# Fitting a minibinder to glutathione S-transferase P

How does a small protein grip a surface where aromatic rings lie among charged side chains and exposed backbone? It has to cover the greasy patches while replacing the hydrogen bonds that polar groups made with water. That was the problem posed to a 63-residue minibinder by human glutathione S-transferase P.

Every structure and outcome here came from computation, with nothing measured at the bench.

The target: PPYTVVYFPVRGRCAALRMLLADQGQSWKEEVVTVETWQEGSLKASCLYGQLPKFQDGDLTLYQSNTILRHLGRTLGLYGKDQQEAALVDMVNDGVEDLRCKYISLIYTNYEAGKDDYVKALPGQLKPFETLLSQNQGGKTFIVGDQISFADYNLLDLLLIHEVLAPGCLDAFPLLSAYVGRLSARPKLKAFLASPEYVNLPINGNGKQ

The starting binder: QRKKSFEEIWNIFKRRYLGVDDGDSGVSEESLADVRARLLKYYESYEDKGRIFQPDDFDLVFI

Each design mutated the parent, meaning the best binder so far.

## Aspartate 34 to asparagine, aspartate 59 to serine

Given these mutations, the design was expected to bind far less well than the parent. Binder Asp34 had paired with target Lys208, and Asp59 with target Lys44 and Trp38. No reliable complex emerged, plausibly because neutral side chains could not replace those salt bridges.

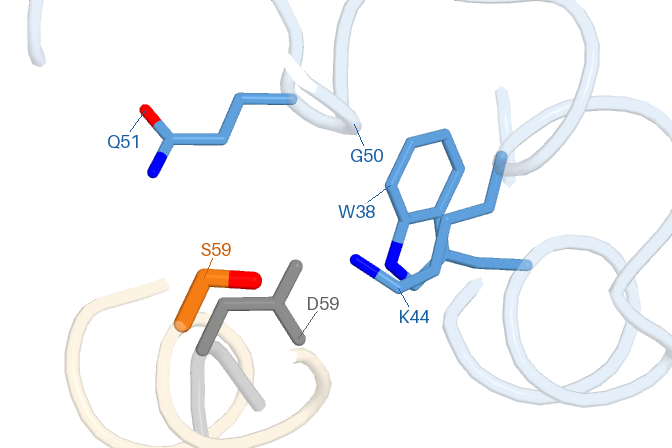
Aspartate 59 (gray) to serine (orange), with target Trp38, Lys44 and Gln51 in blue. Dashes in these pictures mark polar contacts in a single prediction; only those that persist from model to model count as bonds in the text.

## Tryptophan 10 to phenylalanine, glutamate 30 to alanine, serine 45 to glycine, lysine 49 to arginine

Predicted affinity decreased. Arg49, on the binder's second helix, gained bonds to target Glu36 and Gln39, but binder Leu60 lost its hold on Gln39. The other mutated positions made little or no contact, leaving the cause unclear.

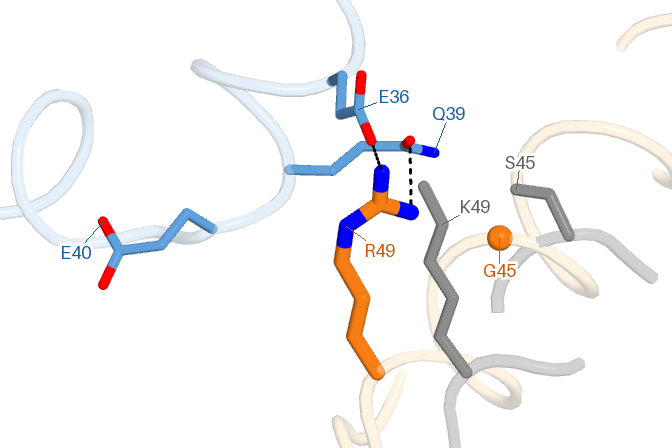
Lysine 49 to arginine and serine 45 to glycine, beside target Glu36, Gln39 and Glu40.

## Glycine 26 to aspartate, glutamate 29 to proline, lysine 49 to arginine

Relative to the parent, modelled binding deteriorated. Arg49 hydrogen-bonded to target Gln39, Asp26 in the binder's loop grazed target Asn110, and Pro29 found no steady partner. The contacts did not explain the decline.

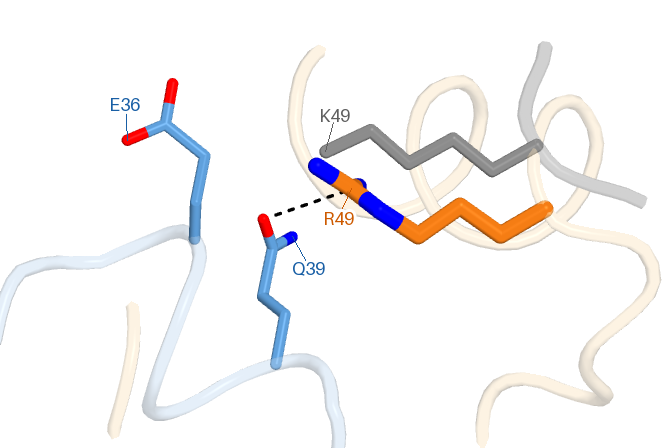
Lysine 49 to arginine, beside target Glu36 and Gln39.

## Glycine 26 to aspartate, serine 31 to aspartate, serine 45 to glycine, lysine 49 to arginine

The predicted effect was strongly unfavorable. These positions had at most brushed the target, and the new binder could not be placed reliably, so no single mutation could be blamed.

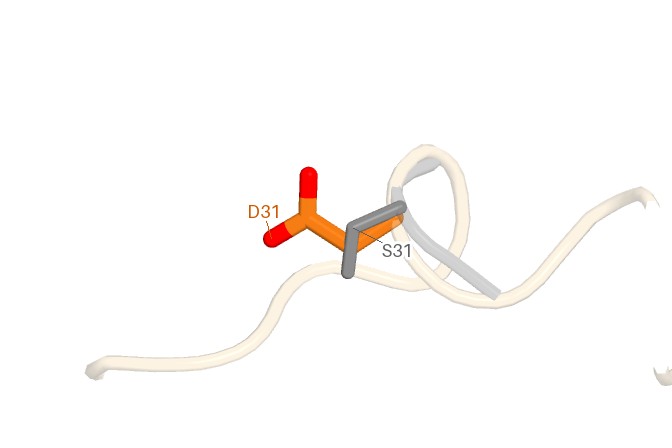
Serine 31 to aspartate, with the old binder overlaid on the new pose and no target residue near enough to draw.

## Serine 31 to aspartate, tyrosine 42 to leucine, lysine 49 to arginine

The computed verdict was a less stable complex. Asp31, on the second helix, hydrogen-bonded to the backbone of target Glu112 and Ala113. However, Leu42 only skimmed target Val35, where tyrosine had rested, and binder Arg51 lost its bond to target Gln39. Those losses may have outweighed the gain.

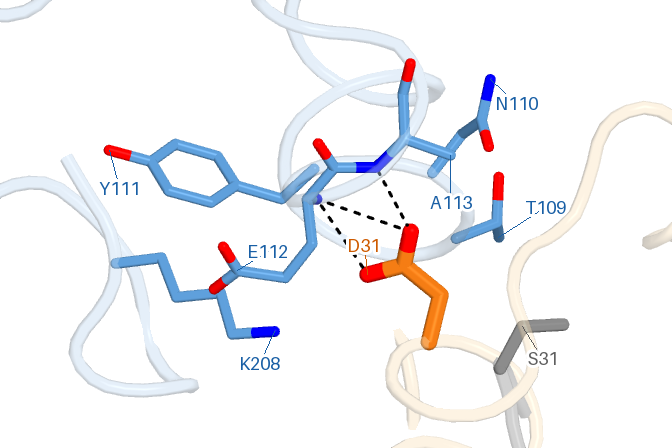
Serine 31 to aspartate near target Asn110, Glu112 and Ala113, with the old binder overlaid on the new pose.

## Serine 31 to aspartate, serine 45 to glycine, lysine 49 to arginine

This design was expected to surpass the parent in binding, and it became the new parent. Where serine had only grazed target Ala113, Asp31 hydrogen-bonded to the backbone of Tyr111, Glu112 and Ala113. A carboxylate suits a loop offering several backbone NH groups. Arg49 lay against target Glu36 and Gln39, while Gly45 stayed marginal.

Notice that these same mutations had fared far worse alongside Asp26, for no evident reason.

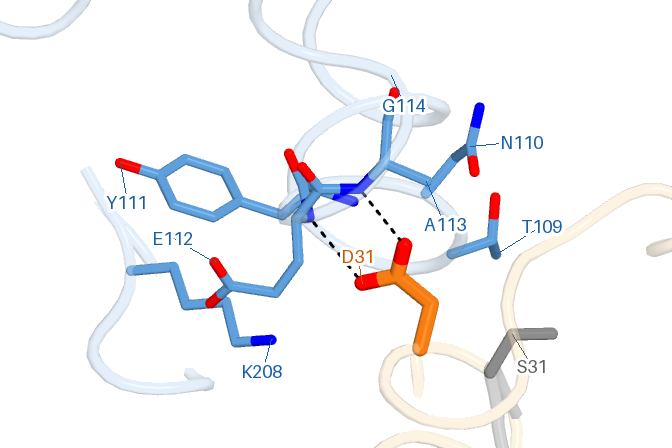
Serine 31 to aspartate near target Tyr111, Glu112 and Ala113, with the old binder overlaid on the new pose.

## Aspartate 31 to threonine, arginine 49 to lysine

Predicted affinity fell sharply, and no dependable pose remained. Threonine probably could not reproduce the carboxylate's grip on the target loop, although the arginine's bond to target Gln39 was also at stake.

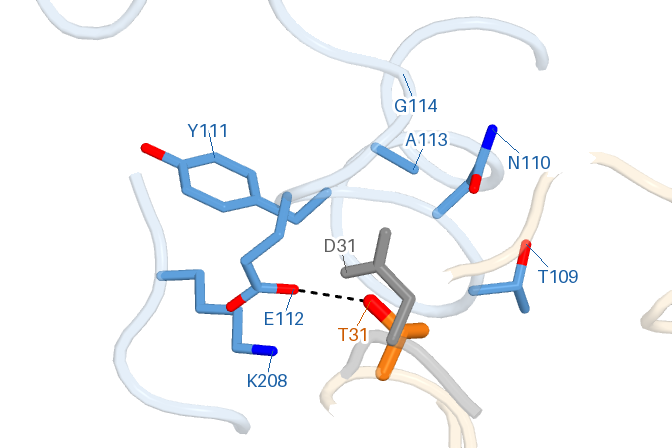
Aspartate 31 to threonine, beside target Asn110 through Ala113.

## Lysine 4 to tyrosine, asparagine 11 to alanine, glutamate 30 to alanine, valine 61 to phenylalanine

Modelled binding improved slightly, and all four mutations were carried forward. Phe61, on the third helix, settled against target Tyr108, which valine had scarcely reached. Ala30 removed a negative charge beside target Glu112. Either aromatic packing or reduced repulsion could have helped; positions 4 and 11 made no lasting contact.

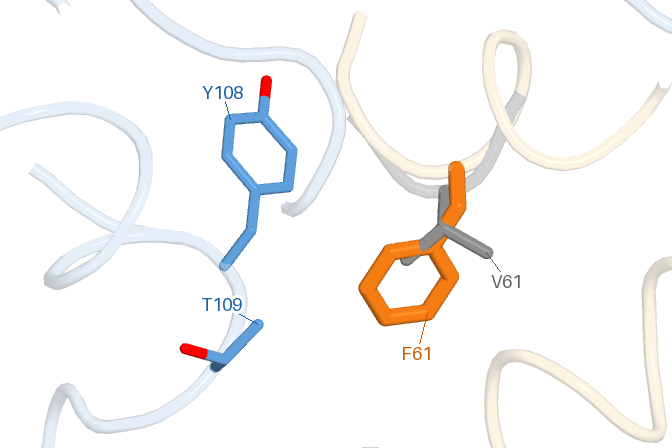
Valine 61 to phenylalanine, beside target Tyr108 and Thr109.

## Alanine 30 to glutamate, arginine 49 to lysine

The predicted effect was essentially null, so the parent stayed. Glu30 again approached target Glu112, while Lys49 traded arginine's hydrogen bonds for a salt bridge with target Glu36. Lysine thus seemed tolerable, pointing to the loss of Asp31 as the likelier problem in the threonine design.

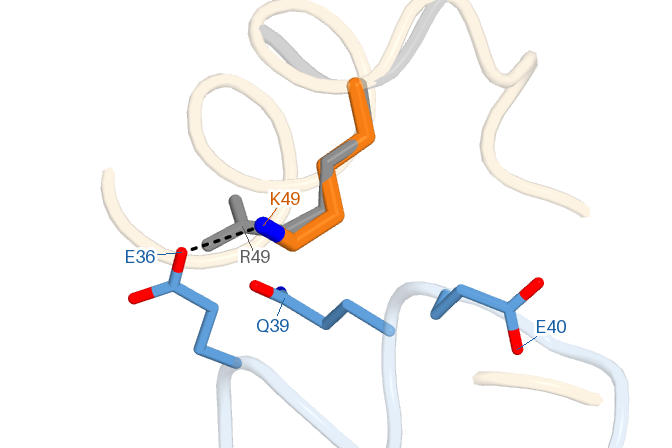
Arginine 49 to lysine, beside target Glu36, Gln39 and Glu40.

## Alanine 11 to aspartate, aspartate 31 to serine

This pair was computed to be strongly destabilizing for binding. Ser31 hydrogen-bonded to target Glu112, but the aspartate's backbone bonds vanished and the binder shifted. That again suggested an anchoring role for Asp31, though Asp11, off the interface, might have disturbed the first helix.

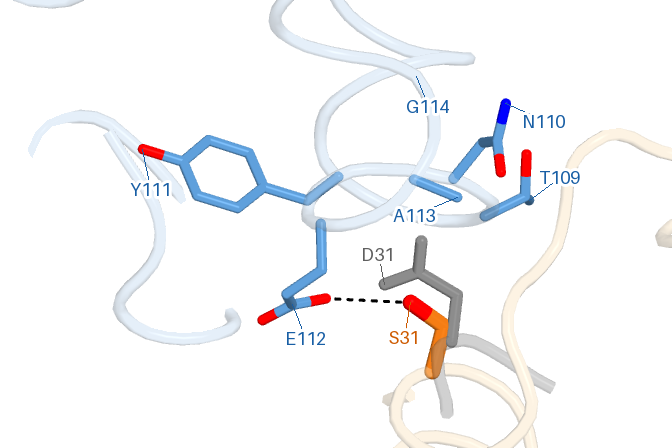
Aspartate 31 to serine, beside target Asn110, Glu112 and Ala113.

## Glycine 26 to aspartate, tyrosine 42 to leucine

With these mutations, the design was expected to bind better than the parent, and it took over that role. Asp26 only brushed target Asn110, as glycine had. Leu42 kept a backbone hydrogen bond to target Gln39 but gave up packing against target Val35. The contacts left the gain unexplained. Both mutations had appeared in poorer designs, so context apparently mattered.

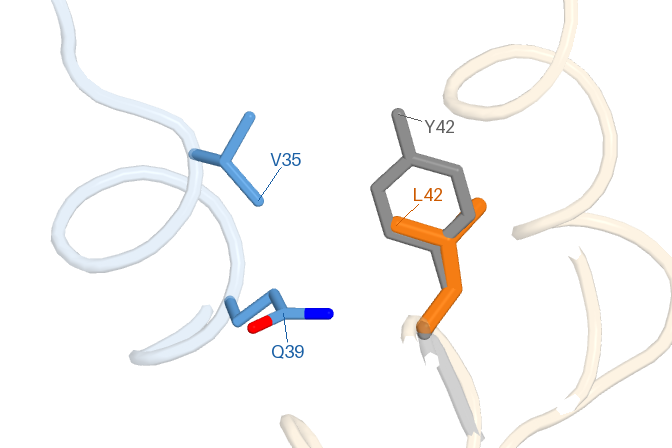
Tyrosine 42 to leucine, beside target Val35 and Gln39.

## Glycine 45 to leucine, arginine 51 to serine

Predicted affinity dropped steeply. Arg51, in a binder loop, had bonded to the backbone of target Gln39 and leaned on Glu40; serine did neither. Leu45 added only glancing contacts, and its bulk may have cost binder Leu42 its bond to Gln39.

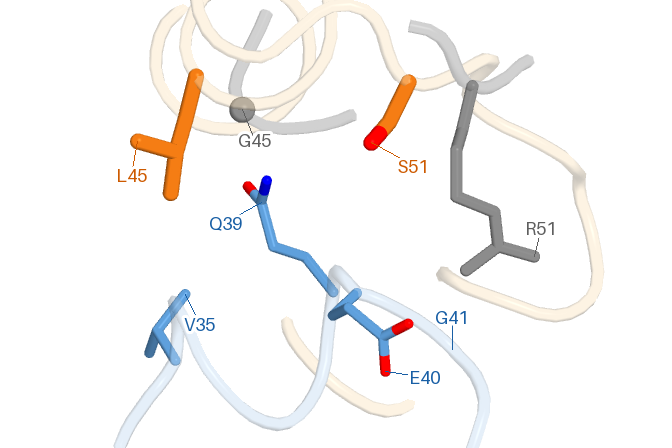
Arginine 51 to serine and glycine 45 to leucine, beside target Val35, Gln39 and Glu40.

## Aspartate 26 to tyrosine, valine 27 to tyrosine, aspartate 56 to leucine

Modelled binding deteriorated greatly. Tyr26 remained peripheral, Tyr27 pressed against target Thr109 and Asn110, and Leu56 kept the backbone bond to target Lys44. But binder Asp57 lost its salt bridge to Lys44, and binder Phe62 left target Ile104. The added bulk apparently did not compensate.

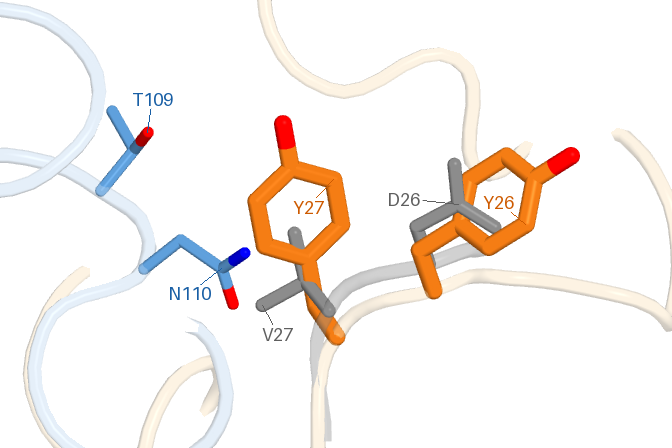
Valine 27 to tyrosine and aspartate 26 to tyrosine, beside target Thr109 and Asn110.

## Isoleucine 9 to methionine, aspartate 26 to glycine, valine 35 to isoleucine, glycine 45 to serine

The computed effect was very unfavorable. Contacts at binder positions 9, 26 and 35 were unchanged. Ser45 gained a hydrogen bond to target Gln39, while binder Leu42 and Arg49 lost contacts with that residue, possibly a poor exchange.

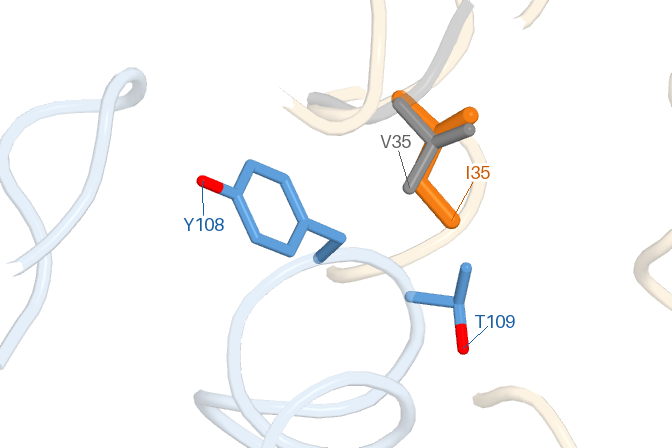
Valine 35 to isoleucine, beside target Tyr108 and Thr109.

## Aspartate 31 to serine, glycine 45 to serine, arginine 49 to lysine

The prediction was a much less stable complex. Ser31 let go of the target loop's backbone, and Lys49 touched only target Glu36. Once again, Ser45 bonded to target Gln39 while binder Leu42 lost its bond there. Both ends of the second helix seemed to loosen.

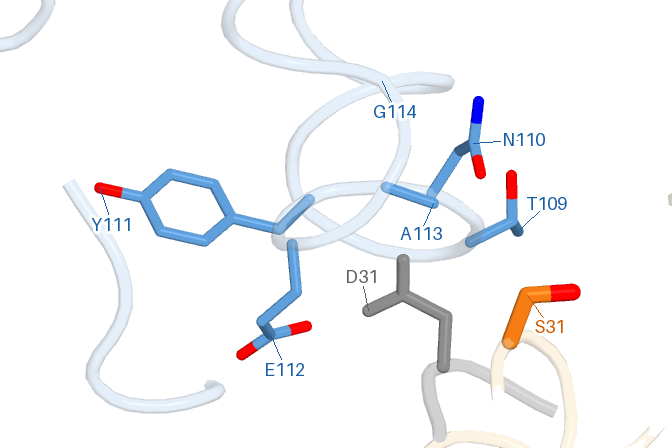
Aspartate 31 to serine, beside target Thr109 through Gly114.

## What this target wants

The best design arose when glycine 26 to aspartate and tyrosine 42 to leucine joined the two sets of mutations already kept. Its predicted binding was far better than the starting binder's.

Its sequence: QRKYSFEEIWAIFKRRYLGVDDGDSDVSEADLADVRARLLKLYEGYEDRGRIFQPDDFDLFFI

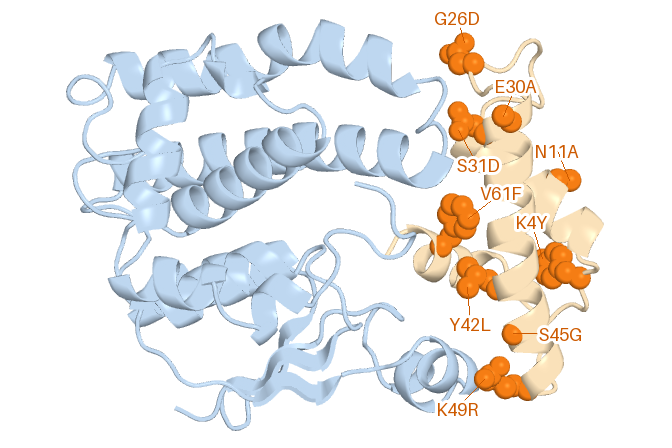
The final complex, with the target pale blue, the binder pale orange and side chains that differ from the start as orange spheres.

The predictions favored an aspartate at binder position 31, facing the backbone of target Glu112 and Ala113. Around target Glu36 to Glu40, they favored glycine at 45, arginine at 51 and either arginine or lysine at 49. Binder aspartates 34, 57 and 59 met target Lys208, Lys44 and Gln51, respectively, while hydrophobic binder residues 60 to 63 covered target Phe8, Trp38 and Tyr108.

Because mutations came in groups, these preferences remained inferences. The predictions argued against small hydroxyl side chains at 31, enlarging Gly45, shortening Arg51, neutralizing the interface aspartates, and adding a contact at the expense of its neighbors.